Engineer: The target is a Ska2 N-terminal domain-containing protein from Polyphaga, possibly just one domain of it.

Target sequence: MEQAVEDLENKMKETDEKMGSLALQVGNIESEIFSESGEEIEVNNLLRSVSEVKSNYQNLRKDLLEVQDLQRQLSTSLHVQLKLMQTKFNMLKEKLPEAPQSKNRRRHHSDEEK

Starting design, an 86-residue minibinder: SEIIEELEEIIEALEELEEEIEEQEEMLDELEEEAEEFGKAGNKKEAAKLLKQIKKAKKSLKNLKKSVKKNKARAAKLLKKAKKSQ

Predicted starting complex, target first:
Amino acid sequence: MEQAVEDLENKMKETDEKMGSLALQVGNIESEIFSESGEEIEVNNLLRSVSEVKSNYQNLRKDLLEVQDLQRQLSTSLHVQLKLMQTKFNMLKEKLPEAPQSKNRRRHHSDEEK
Amino acid sequence: SEIIEELEEIIEALEELEEEIEEQEEMLDELEEEAEEFGKAGNKKEAAKLLKQIKKAKKSLKNLKKSVKKNKARAAKLLKKAKKSQ
Repeated sequence: MEQAVEDLENKMKETDEKMGSLALQVGNIESEIFSESGEEIEVNNLLRSVSEVKSNYQNLRKDLLEVQDLQRQLSTSLHVQLKLMQTKFNMLKEKLPEAPQSKNRRRHHSDEEK
Repeated sequence: SEIIEELEEIIEALEELEEEIEEQEEMLDELEEEAEEFGKAGNKKEAAKLLKQIKKAKKSLKNLKKSVKKNKARAAKLLKKAKKSQ
């Protein structure tokens, strides 16, 4: 859970850089004037398409930020549940006499097949 | 320096963006699986909210994939035209 969100965060940062690079490269063509009239129409089509990519990326980015927020809420909920379980376990230990500790559970089973 | 080189760089950047988008989709799939397991373990409300938002993010990602393909096709068309005028 937490690792998958970290990977997504890193990927979002990389994608932000790629979008920035795309915007710069298209801006370079936009500032350059094609000498042929037919290319002005196709450059305008390219610019419209980049605007569509930018809009769709901003929508994705917004949705990914909400995914991060909800994952943080889930992670917080897990942490609270773990603390409550630790408290409940400690209360049970205080109510019970100490039992002899079994040391056999510290080793791997020797009947494991490979 | 040349328009052809700039168009080739735009196409390469779009292909790199397509790769990033595919990796994001895989990461969302992995997060979806983990959220489903968490919901089975008793945190159904929080897991349901997260799963709903992941589904929404996948839709936005699909829309982005479409627009990147469209942009790439238009850049390729312009590149072809620029090469013929040389």

What is the site like?

Analyst: It is a long, mostly helical surface mixing hydrophobic and charged side chains, and the binder lays two helices along it. All structures and outcomes here are computed, and none has been checked by experiment.

Engineer: The start is our running best. What does L64Q/L78K do in trial 1?

Analyst: Binder L64 rests on target V53, N56 and Y57, and binder L78 on target E42 and V43. The variant underperforms in silico. Both new residues hydrogen-bond to the target backbone, but binder S67 and V68 lose target V53. The polar bonds probably don't repay the lost packing.

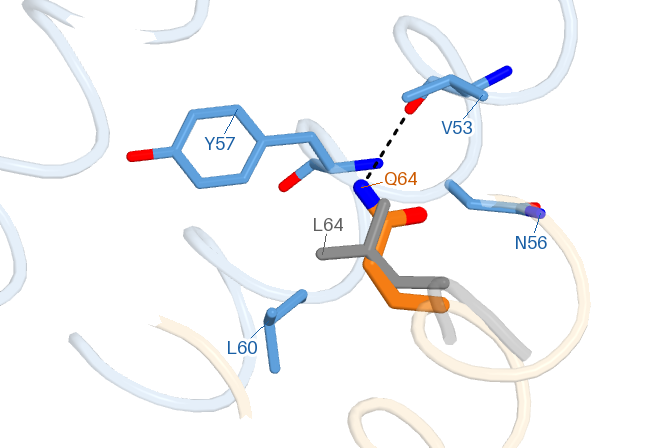
L64Q, with the old side chain gray, the new one orange, and target V53, N56, Y57 and L60 blue. Each close-up shows one of several predicted models, with close polar atoms joined by dashes; the text counts only contacts that most of the models share.

Engineer: Trial 2 is L17S/E34I/A35W/S60H.

Analyst: On the target, the leucine touches M19, the glutamate bonds to M1's backbone, and the serine meets L60 and D63; the alanine has no steady partner. This is a far poorer predicted binder. No reliable complex emerges, so contacts cannot single out a cause.

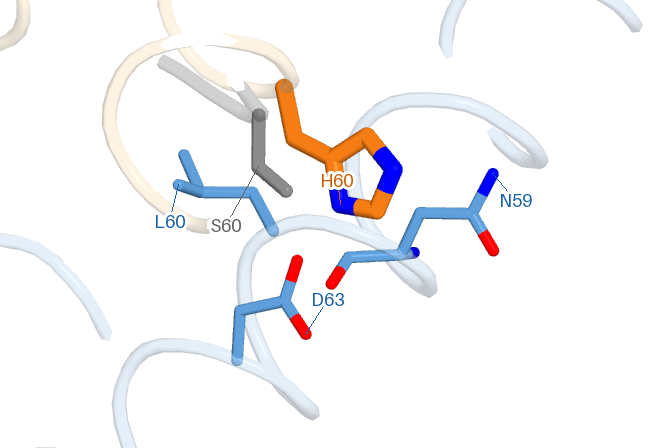
S60H beside target N59, L60 and D63.

Engineer: And trial 3, M27D/N63K?

Analyst: Binder M27 lies against target D7 and K11, while the backbone of binder N63 bonds to target N56. Predicted binding is about unchanged. The aspartate sits near the like-charged target D7, and the lysine only grazes target N56. A new bond from binder N71 to target S49's backbone may compensate. Neither swap is kept.

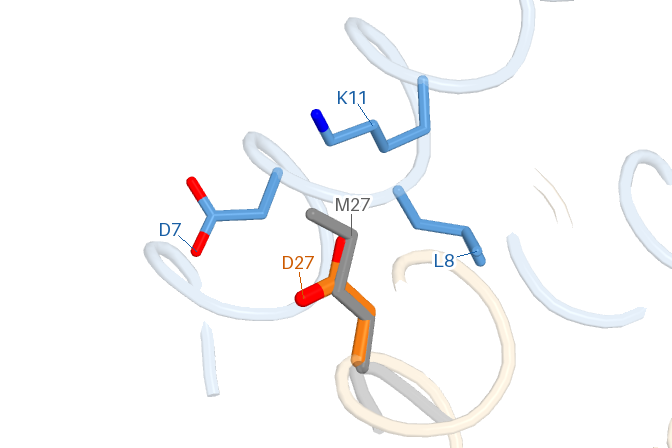
M27D with target D7, L8 and K11.

Engineer: What about N71Q/R74A in trial 4?

Analyst: Binder N71 contacts target S49, V50 and V53, and binder R74 bonds to target N45's backbone. The design holds level in silico and isn't adopted. Glutamine keeps the same partners, alanine meets target L46, and binder E20 gains target T15 and K18. The arginine seems dispensable.

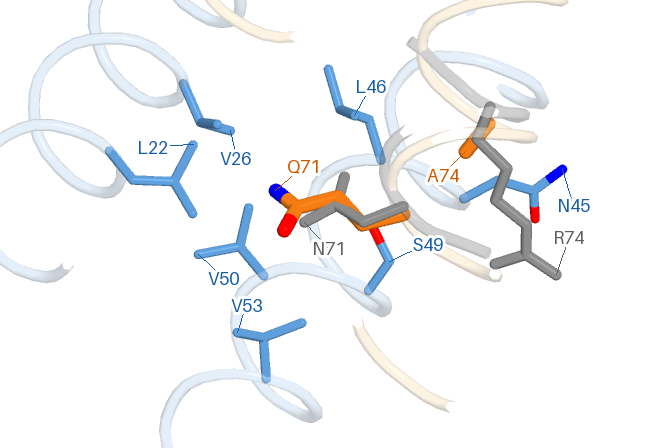
N71Q/R74A among target N45, L46, S49, V50 and V53.

Engineer: Trial 5 makes S67K/N71Y.

Analyst: Binder S67 touches target E52 and V53 and bonds to target N56, a turn from binder N71 on target S49, V50 and V53. The pair underperforms heavily in silico, with no dependable placement. These larger side chains may not fit between closely set helices.

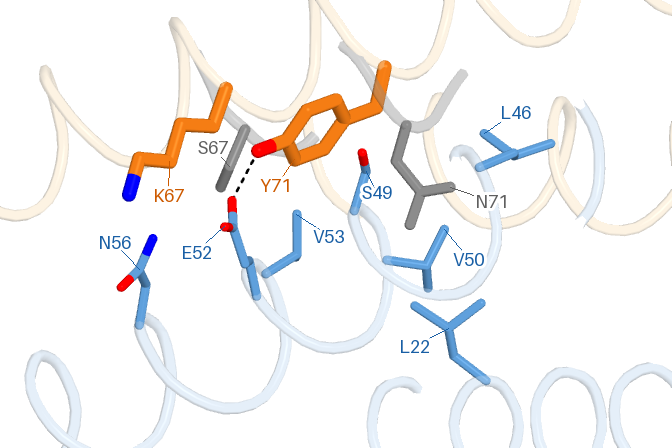
S67K/N71Y near target S49, V50, E52, V53 and N56.

Engineer: How does trial 6, E34M/N43D/L64I/R74K, fare?

Analyst: Binder E34, N43 and R74 hydrogen-bond to target M1, Q81 and N45 respectively, and binder L64 covers target V53, N56 and Y57. The result is a poorer predicted binder. Methionine merely packs against target M1, aspartate bonds to target S77 instead, and isoleucine loses target V53, while lysine retains target N45. The lost contacts may outweigh the new ones.

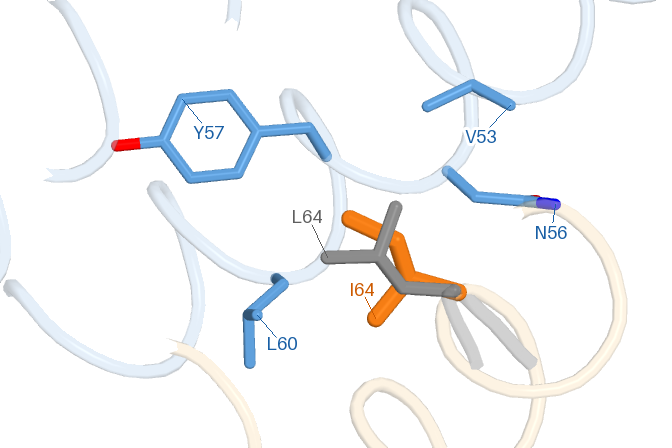
L64I against target V53, N56, Y57 and L60.

Engineer: Trial 7 is L14M/S60M.

Analyst: Binder L14 touches target L22, and binder S60 sits on target L60 while bonding to target D63. Predicted binding is far poorer, and the complex is uncertain. Both trials that enlarge binder S60 end this way, hinting at limited room, though neither isolates it.

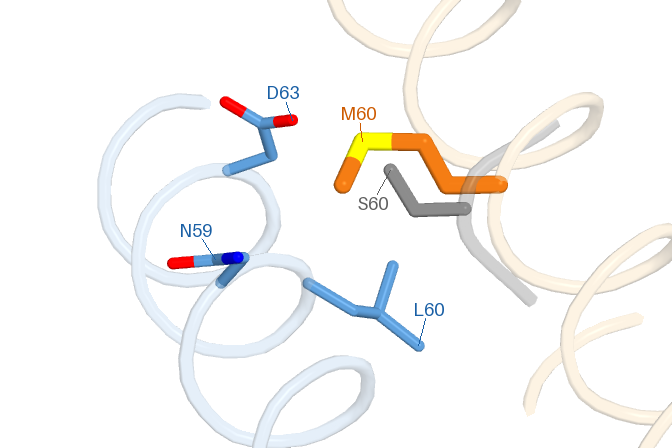
S60M beside target N59, L60 and D63.

Engineer: And L14A/L64I/S67G/R74K, trial 8?

Analyst: In order, the old residues contact target L22; V53, N56 and Y57; E52, V53 and N56; and N45. This design greatly outperforms the start in silico and becomes the running best. Alanine has no steady contact, isoleucine reaches target L60, glycine skims target V53, and lysine bonds to target N45 and S49. Binder E20 gains target T15 and K18, and binder Q24 bonds to target Y57.

L64I/R74K also appears in trial 6, so the difference lies in the accompanying swaps. Smaller residues at binder positions 14 and 67 plausibly let the helices settle better against the target.

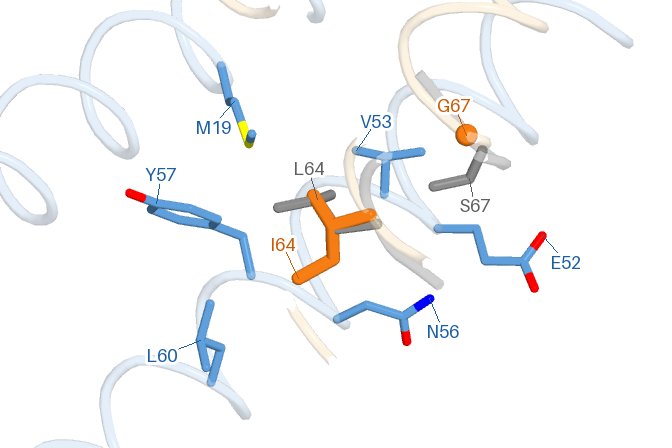
L64I/S67G with target E52, V53, N56, Y57 and L60.

Engineer: With those four carried forward, trial 9 adds L17P/L50F.

Analyst: Binder L17 lies on target K18 and M19, and binder L50 among target M1, V67, L70 and Q71. The variant is a much poorer predicted binder. It docks differently, with phenylalanine on target K88 and F89 and proline lacking a steady partner. Proline likely disturbs the first helix, and the ring may not suit the leucine's niche.

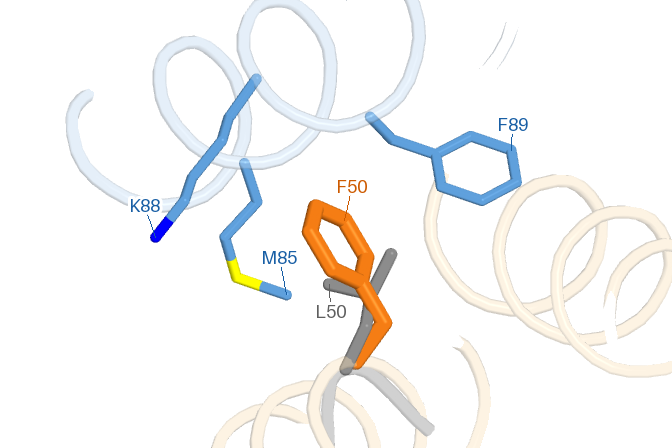
L50F near target M85, K88 and F89, with the old binder laid onto the new pose.

Engineer: What happens with L31Y/Q53M in trial 10?

Analyst: Binder L31 meets target M1, A4 and V5, and binder Q53 meets target E66, V67 and L70. In silico, the pair underperforms by a wide margin. Tyrosine shifts to target V5 and L8, methionine loses target L70, and binder E16's salt bridge to target K18 disappears. The ring may nudge the first helix out of position.

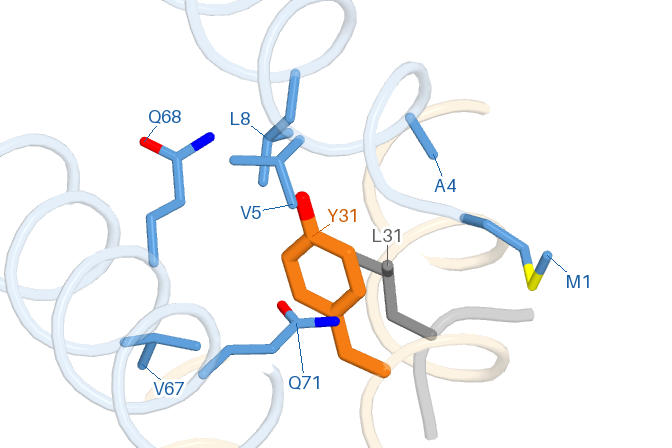
L31Y among target M1, A4, V5 and L8.

Engineer: Trial 11 brings L7I/E20W/L50F/I64Y.

Analyst: Their target partners beforehand are, respectively, I29; T15 and K18; M1, V67, L70 and Q71; and N56, Y57 and L60. This is a far poorer predicted binder, without a trustworthy docking. Three new aromatic side chains could overcrowd the interface.

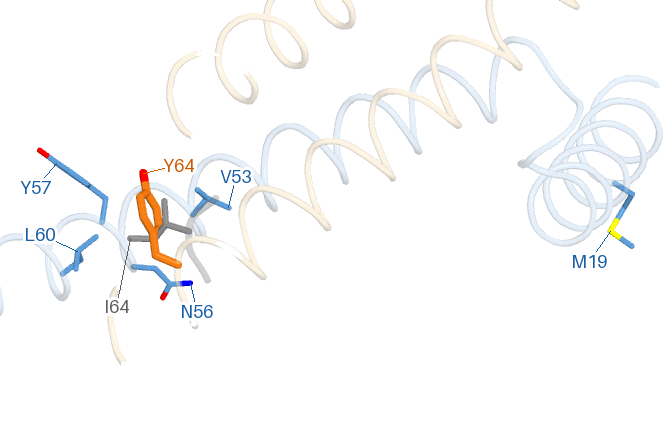
I64Y near target M19, V53, N56, Y57 and L60.

Engineer: And trial 12, L17F/F38M?

Analyst: Binder L17 touches target K18 and M19, and binder F38 touches target M1, L74 and L78. The design underperforms sharply in silico. Methionine keeps those partners, while the new phenylalanine trades target K18 for T15. Binder Q24, L28 and L31 lose contacts with target Y57, L8 and V5 respectively, suggesting a displaced first helix.

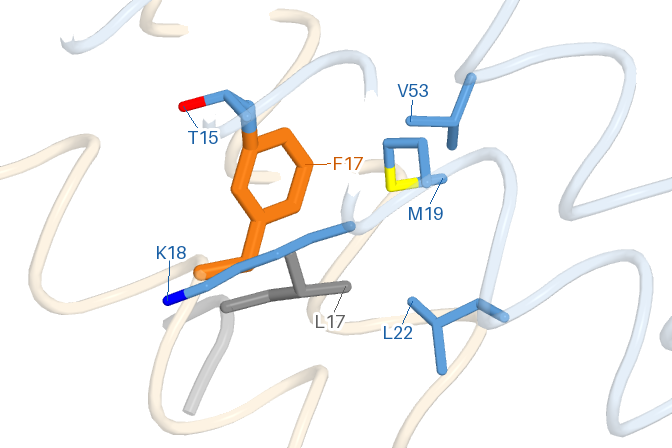
L17F with target T15, K18, M19 and L22.

Engineer: Trial 13 is F38L/A57F.

Analyst: Binder F38 again starts on target M1, L74 and L78, and binder A57 just brushes target L60. The result is a better predicted binder and the new running best. Leucine preserves the old contacts, while phenylalanine spans target M12, L60, D63 and L64, although binder K56 loses its salt bridge to target D63. Filling that largely hydrophobic space is a plausible reason, but neither swap is tested alone.

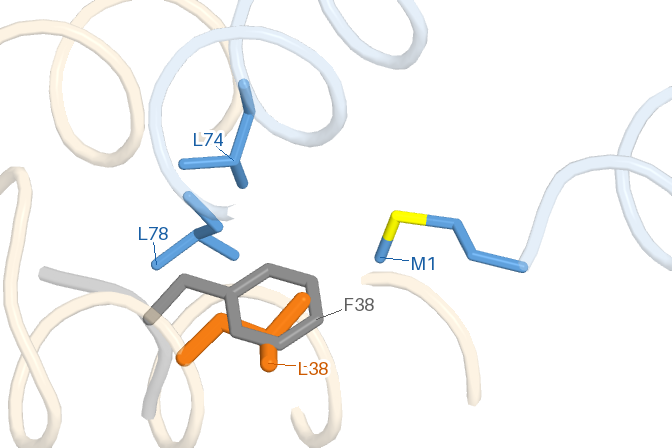
F38L against target M1, L74 and L78.

Engineer: From that design, trial 14 makes M27F/L28V/A47L/F57K.

Analyst: Binder M27 contacts target D7, L8 and K11, binder L28 shares target L8, and binder A47 touches target L74. Binder F57 fills the space just described. The variant underperforms severely in silico. The new phenylalanine keeps only target L8, valine moves to target L64, and leucine finds no steady partner. Lysine forms a salt bridge with target D63 but loses target M12. Charge pairing apparently cannot offset the disrupted packing.

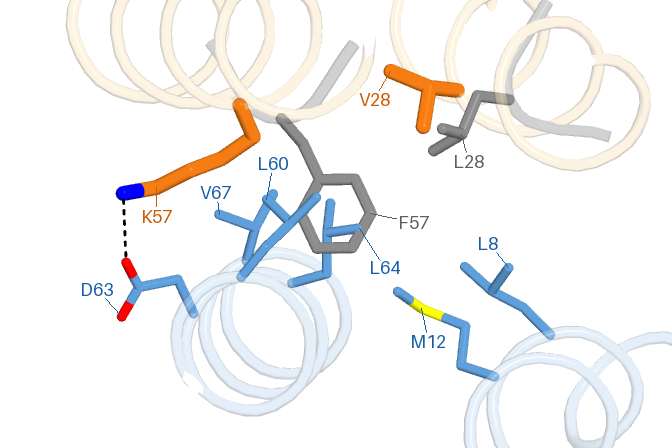
L28V/F57K among target L8, M12, L60, D63 and L64.

Engineer: What about trial 15, E46G/I64F/G67S/K74A?

Analyst: In order, the old residues meet target L74 and S77; N56, Y57 and L60; V53, faintly; and N45 and L46. Predicted binding is much poorer. The new glycine scarcely reaches target L74, and alanine loses target N45. Phenylalanine adds target M19 and V53, and serine bonds to target N56, yet binder E20 loses its bonds to target T15 and K18. Extra bulk at binder positions 64 and 67 may undo the seating from trial 8.

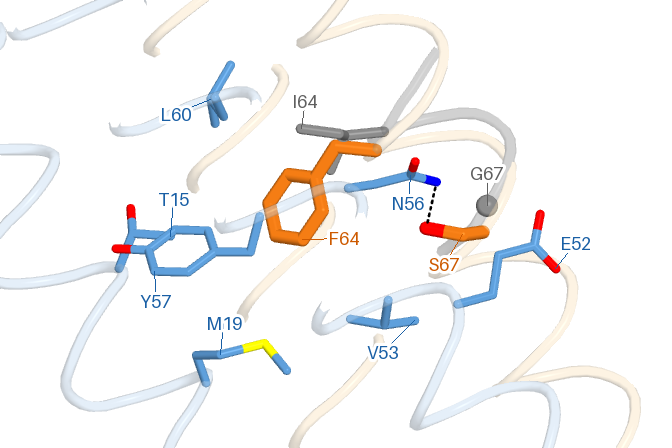
I64F/G67S near target M19, E52, V53, N56 and Y57.

Engineer: Trial 16 is E20L/Q53K.

Analyst: Binder E20 bonds to target T15 and K18, while binder Q53 bonds to target E66 and touches target V67 and L70. The variant roughly matches the running best in silico and isn't kept. Leucine packs against the same partners without the polar bonds, and lysine forms salt bridges with target D63 and E66. Gain and loss may cancel.

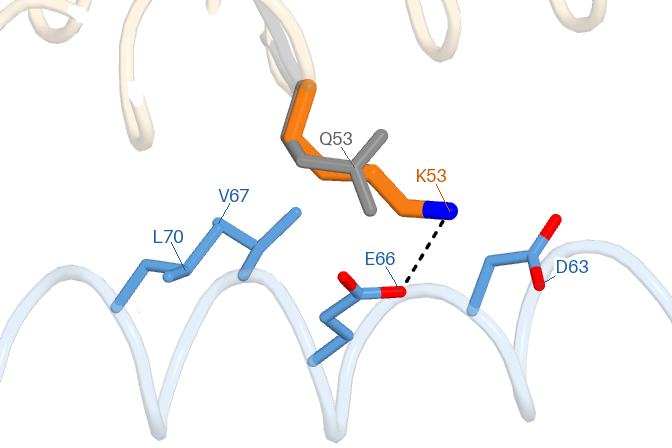
Q53K beside target D63, E66, V67 and L70.

Engineer: And L31I/L38G/L50V/A75R in trial 17?

Analyst: Their target partners beforehand are, respectively, A4 and V5; M1, L74 and L78; M1, V67, L70 and Q71; and, marginally, L46. It is a far poorer predicted binder. Isoleucine adds target L8 and arginine rests on target L46, but glycine hardly reaches target L78, and valine contacts only target L70 and L74. Thinner hydrophobic packing at this end is the likely cost.

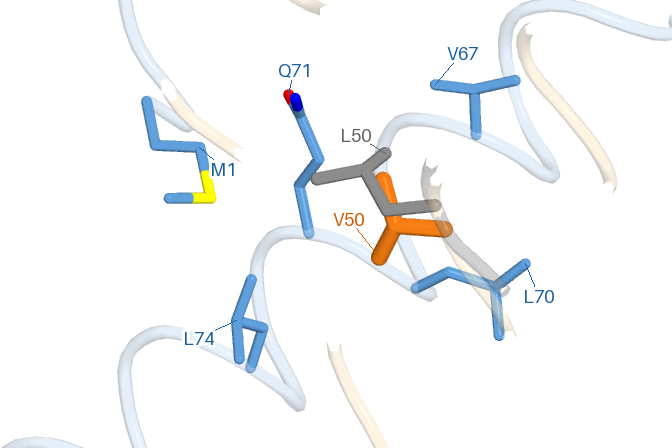
L50V with target M1, V67, L70, Q71 and L74.

Engineer: Which design is best overall?

Analyst: The one from trial 13, carrying L14A/F38L/A57F/L64I/S67G/R74K. It far outperforms the start in silico, and its interface is confidently modelled.

Final sequence: SEIIEELEEIIEAAEELEEEIEEQEEMLDELEEEAEELGKAGNKKEAAKLLKQIKKFKKSLKNIKKGVKKNKAKAAKLLKKAKKSQ

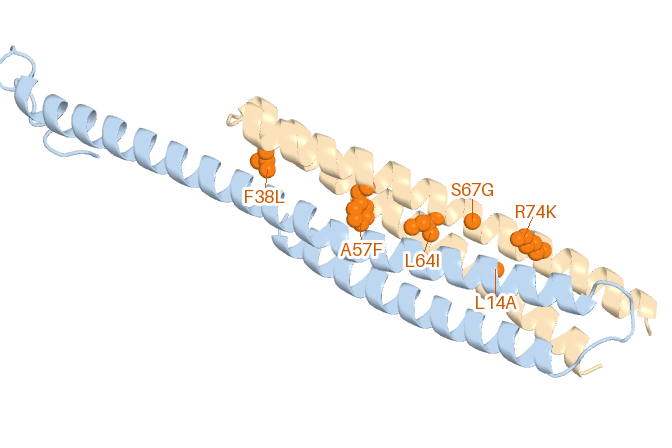
The final complex, with the target pale blue, the binder pale orange, and side chains that differ from the start as orange spheres.

Engineer: So what does this target want from a binder?

Analyst: The predictions favor a long hydrophobic stripe with closely matched side-chain sizes. On the first helix, binder I10 covers target L22, V26 and I29, binder L17 meets target M19, binder M27 and L28 meet target L8, and binder L31 meets target A4 and V5. Leucines at binder positions 38 and 50 cover the patch around target M1, V67, L70 and L74. An aromatic ring suits binder position 57, between target M12, L60 and L64, with isoleucine at binder position 64 and small residues at 14, 60 and 67.

Polar contacts line that stripe: binder E16 and E20 with target K18, binder Q24 with target T15 and Y57, and binder N43 with target S77 and Q81. Some, including binder E20's, appear exchangeable.

Because swaps always come in groups, the cautions are inferences. The predictions disfavor proline in the first helix, aromatics at binder positions 17, 31, 50 and 64, bulk at 60 and 67, and stripping hydrophobic contact from 38, 50 or 57.